# Substitutions in a nanobody directed at a DUF1203 domain-containing protein

A surface that mixes charged and nonpolar groups poses a double problem: a binder must cover the nonpolar patches while compensating each charge for the water it displaces. The site studied here, on a DUF1203 domain-containing protein from Pseudomonadota, was such a surface. All structures and binding effects described were predicted computationally, and none was measured.

Target sequence: MTYRINGLAPDPFLKFYGLSDAALAESGVIRYEVETCPGFPDRIGMKDIAPGENALLLNYEHLPVSSPYRSCHAIFVQEGADRAYDRVGVVPEVMTRRAIALRGVDERGFIVDADIAQGNEIEPLIHRLFENSAVDYIHAHHAHNAKHGCFSGLIERV

Starting nanobody sequence: QVQLVESGGGSVQAGGSLRLSCAASGNTDSIKAIGWFRQAPGKEREGVAALRTRIGYTYYADSVKGRFTVSLDNAKNTVYLQMNSLKPEDTALYYCAAMGPGKTSLYFKPEQYDYWGQGTQVTVSA

A model of the two together, with the target as the first chain:
């Protein structure tokens, strides 16, 4: 068994690209020009946004389940991102450089198993969570990002 | 019991665009993913694009990345395949398919899909 890791599809965010700050504000979206890296992890391409590029801060339903675990929170996406991250058997650097909570979600939308890992411990934890046949996918979350964009990405068996 | 009906196929010149629709009916709450497949004459059916319907993640074959976009209208239980910058090699019969619960994330494997539409023809002339 191996795993696949995905960032968000760009489609829900395309309507915001190139809008004025005033137009963005009408939708509750804030543009930041990135000045430091790392610090602005993009949820579409799953990379830290480079200095000189723009990040959009917006509310997103990152765990869109019908269970009590349904969750929305602020996330960053890179303005102009048009290709979602999609890799098999590779943990992206945005995850490995941070403490990551991995939450096993079943088909009813309940979190049925979870743990925290960092660095080279992430891949073994993915395998352990997927040993539980009830786990449909793993919802990955930055464990220590209390302020912005806890959501990191989706992990599935392949 | 899920029924899928494709529409939107047709003929277009290279460089053109088409949008395919896949309308789902029946027990649609059980659908984990919708996949688009295509089959050209004399070739095997191949996966093109897929969407996880509840969580919105999308997957694309390398041959169509950047040109094709899959999306969902939850209110209409309809998945769309927007095909831009079409090439003659995109000519095929296009199928949508639905994957039920308990399947792996092998979205381009036809055997992962429980329900299939009848197909809609796309023809791209040079």
């Amino acid at each position: 068994m191996t795993y696949r890791i995905n960032g968000l599809a760009p489609d829900p965010f395309l309507k915001f690209y190139g809008l004025s700050d005033a137009a963005l504000a009408e939708s509750g979206v804030i543009r930041y020009e990135v000045e430091t890296c790392p610090g602005f992890p993009d949820r579409i391409g799953m990379k830290d946004i480079a200095p000189g590029e723009n990040a959009l801060l917006l509310n997103y339903e990152h765990l869109p389940v019908s269970s009590p675990y349904r969750s929305c929170h602020a996330i960053f996406v890179q303005e102009g991102a048009d290709r979602a991250y999609d890799r098999v058997g590779v943990v992206p650097e945005v995850m490995t450089r941070r403490a990551i909570a991995l939450r096993g979600v079943d088909e009813r939308g309940f979190i049925v198993d979870a743990d925290i890992a960092q660095g080279n411990e992430i891949e073994p934890l993915i395998h352990r969570l997927f040993e539980n046949s009830a786990v449909d996918y793993i919802h990955a979350h930055h464990a220590h990002n209390a302020k912005h964009g806890c959501f990191s990405g989706l992990i599935e068996r392949v | 019991q899920v029924q899928l009906v494709e529409s939107g196929g047709g003929s277009v010149q290279a460089g053109g665009s088409l949008r395919l629709s896949c309308a789902a009916s029946g027990n649609t709450d059980s659908i984990k993913a919708i996949g688009w497949f295509r089959q050209a004459p004399g070739k095997e059916r191949e996966g093109v694009a897929a969407l996880r319907t509840r969580i919105g993640y999308t997957y694309y074959a390398d041959s169509v990345k950047g040109r094709f976009t899959v999306s969902l209208d939850n209110a209409k239980n309809t998945v769309y395949l927007q095909m831009n910058s079409l090439k003659p090699e995109d000519t095929a019969l296009y199928y949508c398919a639905a994957m039920g619960p308990g399947k792996t994330s092998l979205y381009f494997k036809p055997e992962q899909y429980d329900y299939w539409g009848q197909g809609t023809q796309v023809t791209v002339s040079a």

Residues were numbered sequentially along each chain, not by an antibody scheme. A script chose the binder substitutions and applied them to the current lead, the best design at that point.

## Trial 1. Y59P/P101T

Binder Y59, in CDR2, packed against target R4 and N6 and hydrogen-bonded to E156, while P101, in CDR3, grazed target E107. The prediction placed Y59P/P101T far below the starting design. No reliable pose emerged. Proline at 59 may have both removed aromatic packing and distorted the backbone, although neither substitution was tested alone.

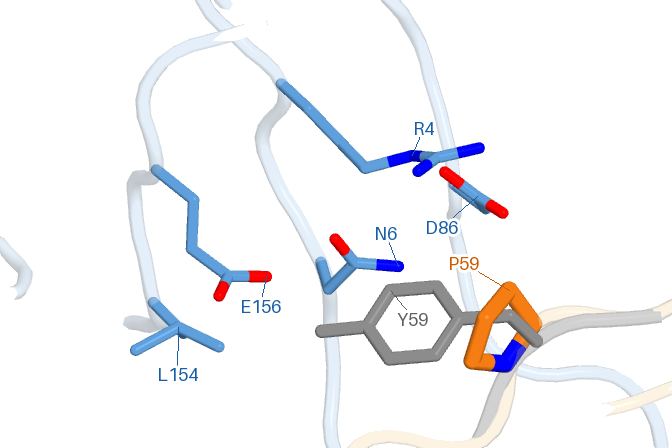
Y59P is laid onto the earlier pose, with the old side chain gray, the new one orange, and target R4, N6 and E156 blue. In every panel, a dashed line is a polar contact in that particular model; the text goes by what most predictions agree on, which may be fewer bonds.

## Trial 2. P101F

Binder P101, with its marginal contact to target E107, became phenylalanine. The substitution was predicted to enhance affinity, and the variant became the current lead. F101 lay against target E107 and D136, suggesting that the larger ring covered surface that proline could not reach.

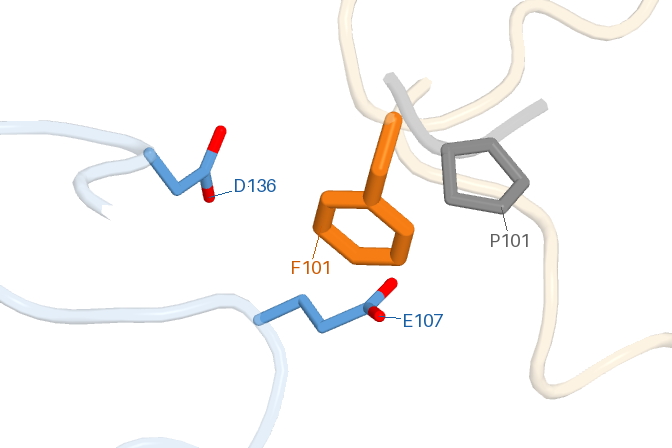
P101F is shown with target E107 and D136.

## Trial 3. Y57F/F101L

Binder Y57, in CDR2, rested on target N6, L8 and L154, and F101 on target E107 and D136. With Y57F/F101L, the binder was expected to bind less tightly than the current lead. F57 kept the same partners, but L101 lost D136. Binder G102 gained a backbone hydrogen bond to target E107, while S105 lost one to target R4. Reduced coverage at 101 or the missing hydroxyl at 57 could have been responsible.

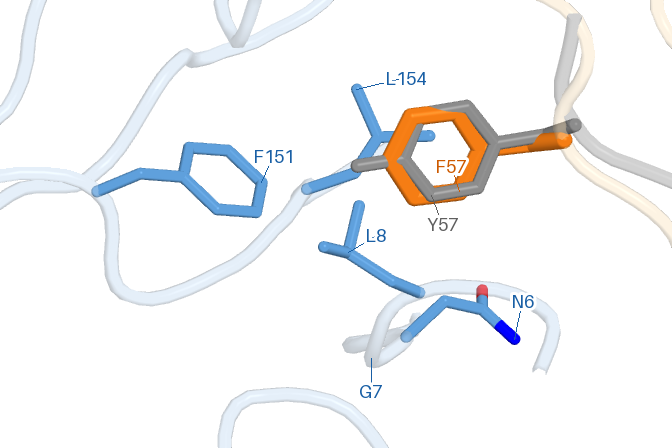
Y57F is shown with target N6, L8 and L154.

## Trial 4. Y57A/G102S

Binder Y57 covered target N6, L8 and L154, whereas G102, in CDR3, had no stable contact in the current lead. The modelled interface of Y57A/G102S was worse. A57 only brushed target L154, and S102 found no steady partner, so loss of the ring was the likelier cause.

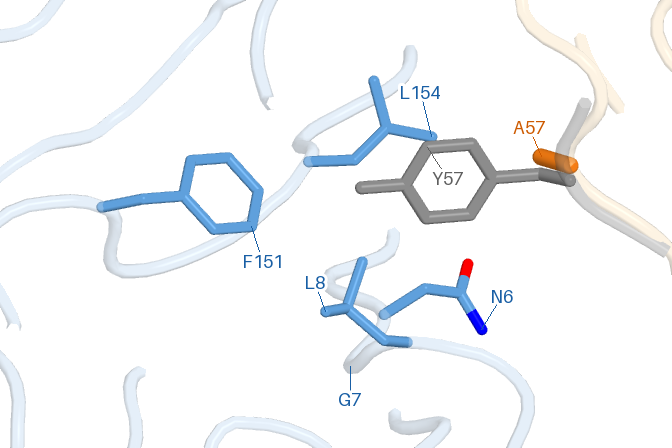
Y57A is shown beside target N6, L8 and L154.

## Trial 5. Y57M/S105R

Binder Y57, on the same patch, was replaced together with S105 of CDR3. That serine packed against and hydrogen-bonded to target E156, and its backbone bonded to target R4 and R157. In short, the prediction was much worse. The variant could not be placed with confidence. Methionine may have replaced the flat ring poorly, and arginine may have crowded the close backbone pairing.

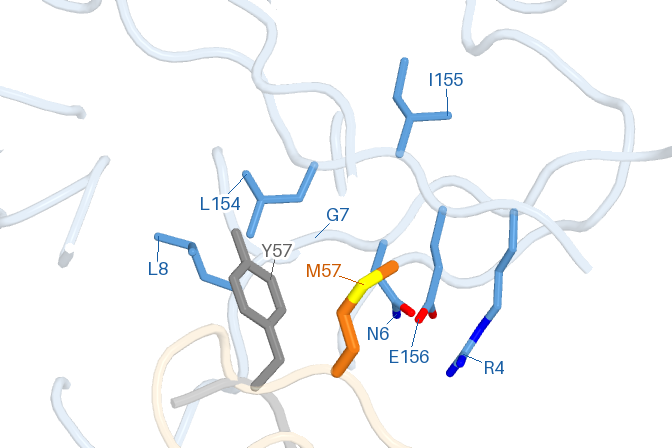
Y57M is shown with target N6, L8, L154 and E156.

## Trial 6. I55V/Y57L

In CDR2, binder I55 contacted target P64, Y137 and L154, sharing the last with Y57. The I55V/Y57L binder was predicted to bind far less avidly than the current lead. No dependable pose was found, possibly because shrinking both residues undermined their joint packing around target L154.

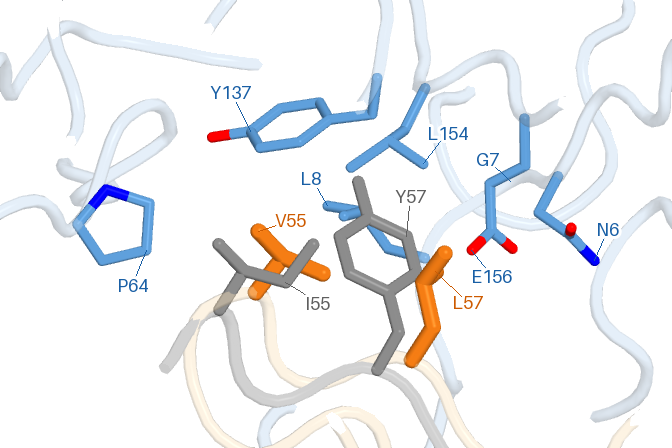
I55V/Y57L is shown with target N6, L8, P64, Y137 and L154.

## Trial 7. R52G/F101I

Binder R52, in CDR2, formed salt bridges with target D136 and E156, and F101 lay against target E107 and D136. Computation ranked R52G/F101I far below the current lead. The binding mode became uncertain. Removing a positive charge from between two carboxylates was a plausible cause, though losing the ring at 101 may have contributed.

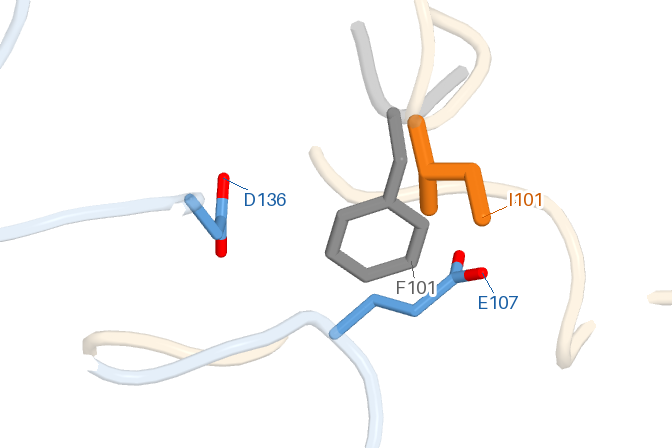
F101I is laid onto the earlier pose beside target E107 and D136.

## Trial 8. F101Y

A hydroxyl was added to binder F101, the ring contacting target E107 and D136. F101Y was predicted to be roughly affinity-neutral, and phenylalanine was retained. Y101 touched the same residues, suggesting that the ring supplied the useful contact and the hydroxyl added little.

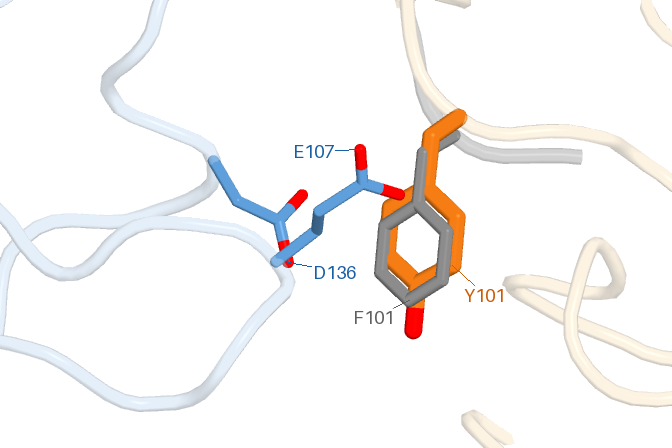
F101Y is shown with target E107 and D136.

## Trial 9. R52A/Y59F

Binder R52 bridged target D136 and E156, while Y59 leaned on target R4 and hydrogen-bonded to E156. With R52A/Y59F, binding was expected to be much weaker. No convincing pose remained. Neither new side chain could bond to a carboxylate, and a second collapse on replacing R52 implicated its salt bridges without isolating them.

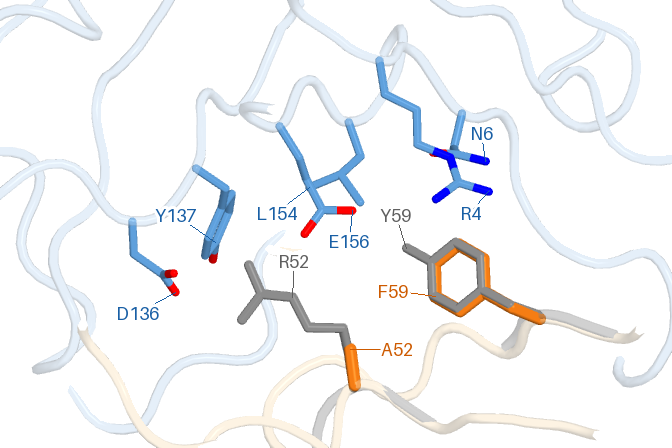
R52A/Y59F is laid onto the earlier pose near target R4, D136 and E156.

## Trial 10. T104N

Binder T104, in CDR3, sat against target V158. The computed interface of T104N was about equal to that of the current lead, so threonine stayed. N104 preserved the contact, which apparently did not require threonine's branched shape.

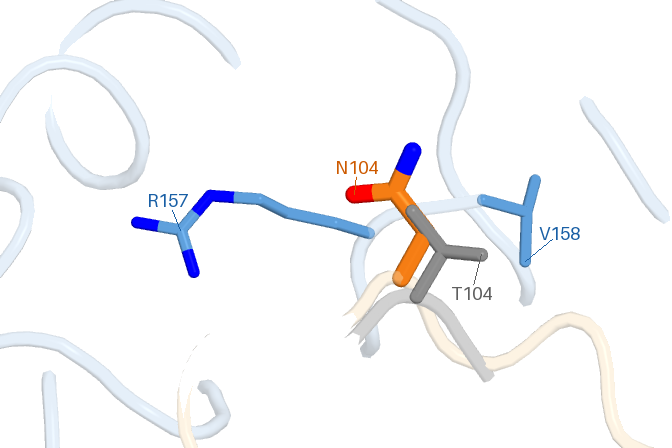
T104N is shown with target R157 and V158.

## Trial 11. T58R/Y59W

Binder T58, in CDR2, scarcely reached target A9, while Y59 engaged target R4 and E156. Put briefly, the prediction was far better, and both substitutions entered the current lead. R58 packed against target A9 and D11 and formed a salt bridge with D11, which also gained a hydrogen bond from binder framework residue Y60. W59 settled on target N6. These gains apparently outweighed the loss of the tyrosine's contacts and of a salt bridge between binder K32 and target D136.

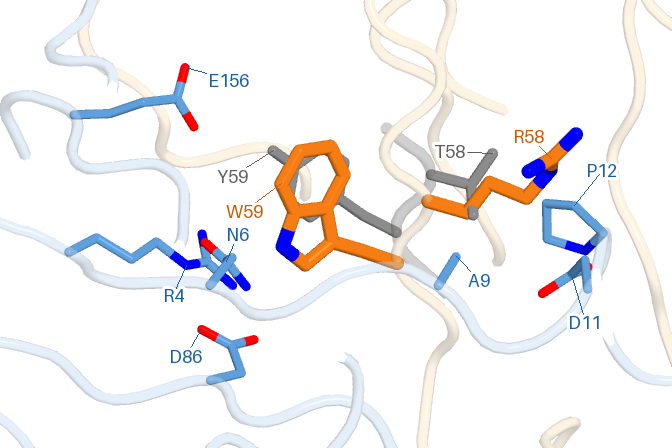
T58R/Y59W is shown with target R4, N6, A9, D11 and E156.

## Trial 12. K32R/W59K

Binder K32, in CDR1, now only skirted target D136 and E156, and W59 rested on target N6. K32R/W59K was predicted to bind less avidly than the current lead. R32 formed salt bridges with both acids, and binder Y107 gained contact with target R4, but K59 merely grazed target D86. Binder Y57 also lost target L8, and S105 lost a hydrogen bond to the target R157 backbone. The added ion pairs seemingly could not repay these losses.

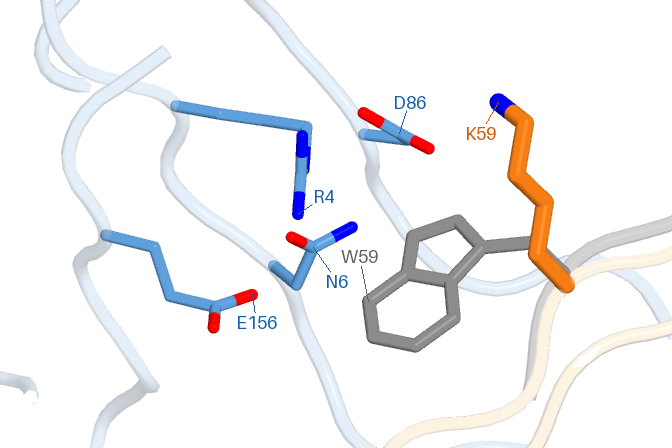
W59K is shown with target R4, N6 and D86.

## Trial 13. R58L/T104S

Binder R58 contacted target A9 and paired with D11, while T104 touched target V158. Modelling put R58L/T104S far below the current lead. L58 kept A9 and S104 kept V158, but target D11 lost both its salt bridge and its bond from binder Y60. Binder W59 left target N6, and S105 lost a bond to the target R157 backbone. Since position 104 had tolerated asparagine, removal of the arginine was the likelier cause.

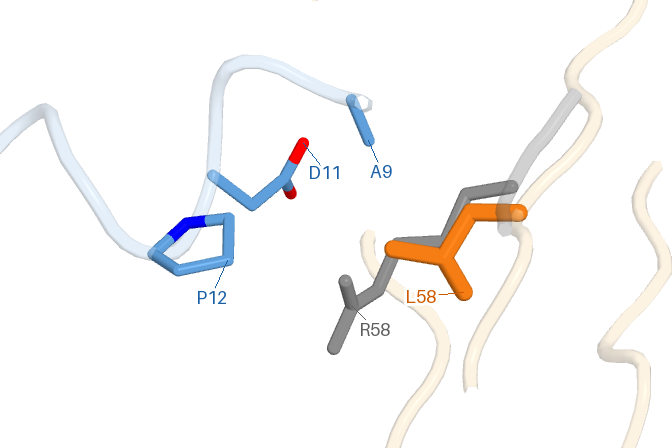
R58L is shown with target A9, D11 and P12.

## Trial 14. S105A/L106E

Binder S105 hydrogen-bonded to target R4, E156 and R157, and its CDR3 neighbour L106 lay against target V158. The pair was predicted to enhance affinity and was carried forward. A105 lost the hydroxyl's bonds but kept its backbone bonds and its packing on E156. E106 still contacted V158, and binder K32 regained its salt bridge with target D136. The hydroxyl thus appeared dispensable, but the contacts did not clearly explain the gain or assign it to either substitution.

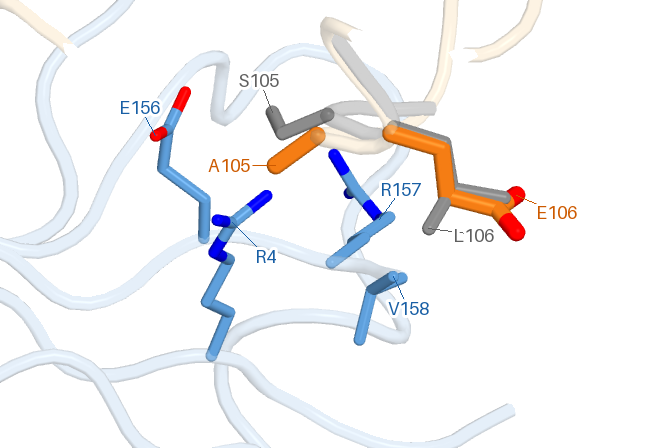
S105A/L106E is shown with target R4, E156, R157 and V158.

## Trial 15. A105E

Binder A105 fitted against target E156, with backbone bonds to target R4 and R157. With A105E, the binder was expected to bind far less tightly. E105 packed against E156 and R157 and kept the R157 bond, but lost the one to R4. Its carboxylate lay close to target D136 and E156, making charge repulsion a likely explanation.

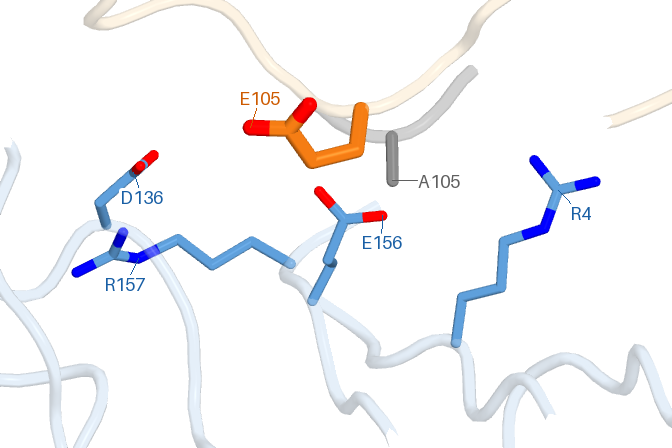
A105E is shown with target R4, D136, E156 and R157.

## Trial 16. F101Y/Y107H

Binder F101 covered target E107 and D136, while binder Y107, in CDR3, both packed against and hydrogen-bonded to target E156. The predicted interface of F101Y/Y107H was worse than that of the current lead. Y101 kept its partners, whereas H107 retained the hydrogen bond without the packing. Because F101Y alone had been neutral, the smaller ring at 107 probably caused the decline.

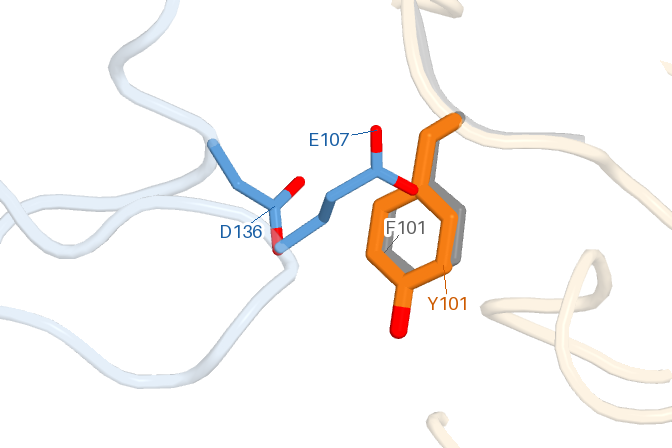
F101Y is shown beside target E107 and D136.

## Trial 17. Y57S

Binder Y57 spanned target N6, G7, L8 and L154 in the current lead. The computed verdict on Y57S was simple: far worse. S57 hydrogen-bonded to target E156, and the pose shifted. Binder K32 gained a salt bridge with target E107, and R58 and W59 reached target R4, but binder R54, I55 and R58 lost contacts with target E107, P64 and A9, respectively. The tyrosine therefore seemed to hold CDR2 in register.

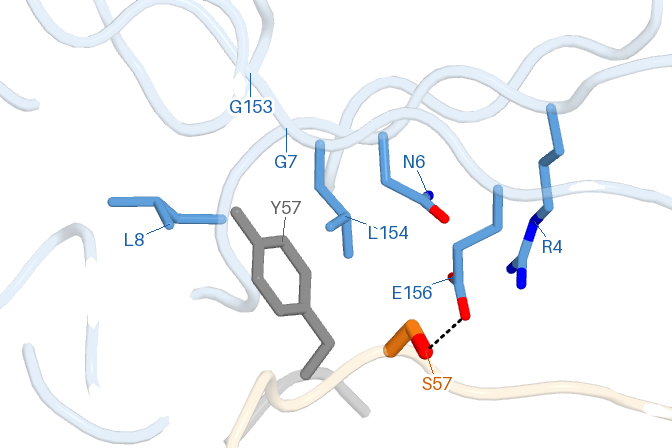
Y57S is shown with target N6, G7, L8, L154 and E156.

## Trial 18. F101G/A105H

Binder F101 lay on target E107 and D136, and A105 contacted target R4, E156 and R157. F101G/A105H was expected to bind far less avidly than the current lead. G101 hardly reached E107, and H105 touched E156 but lost both backbone bonds. Lost ring packing and excess bulk at 105 probably both contributed.

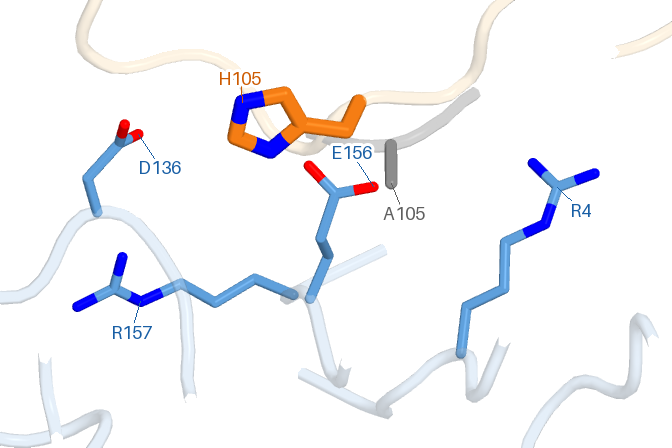
A105H is shown with target R4, D136, E156 and R157.

## The final design and the preferences of the site

The best design came from trial 14. It carried T58R/Y59W/P101F/S105A/L106E and was predicted to bind far better than the starting nanobody, with a confidently modelled interface.

Final sequence: QVQLVESGGGSVQAGGSLRLSCAASGNTDSIKAIGWFRQAPGKEREGVAALRTRIGYRWYADSVKGRFTVSLDNAKNTVYLQMNSLKPEDTALYYCAAMGFGKTAEYFKPEQYDYWGQGTQVTVSA

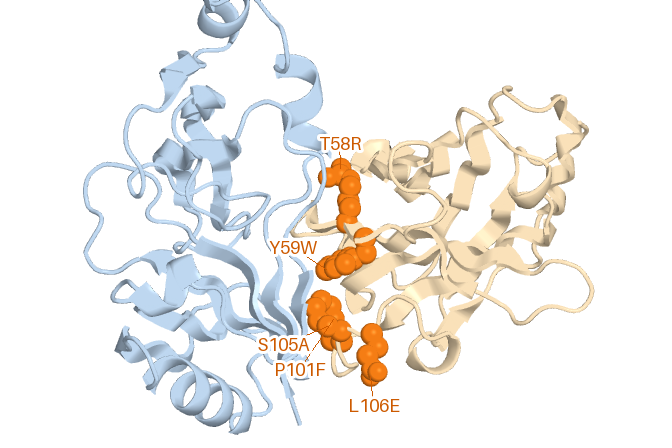
The final complex is shown with the target pale blue, the binder pale orange, and side chains differing from the start as orange spheres.

The predictions favored a binder whose CDR2 combined packing with complementary charge. Tyrosine at 57, beside I55, covered the patch around target L154, and tryptophan at 59 lay on target N6. Arginine at 52 faced target D136 and E156, and arginine at 58 faced target D11. Of these preferences, only that at 57 was tested in isolation.

In CDR3, the predictions favored phenylalanine or tyrosine at 101, tyrosine at 107, and a small, uncharged residue at 105 that let the backbone pair with target R157. Positions 104 and 106 accepted polar side chains against target V158. The changes disfavored were shrinking the aromatic residues, removing either arginine, placing proline at 59, and introducing bulk or negative charge at 105.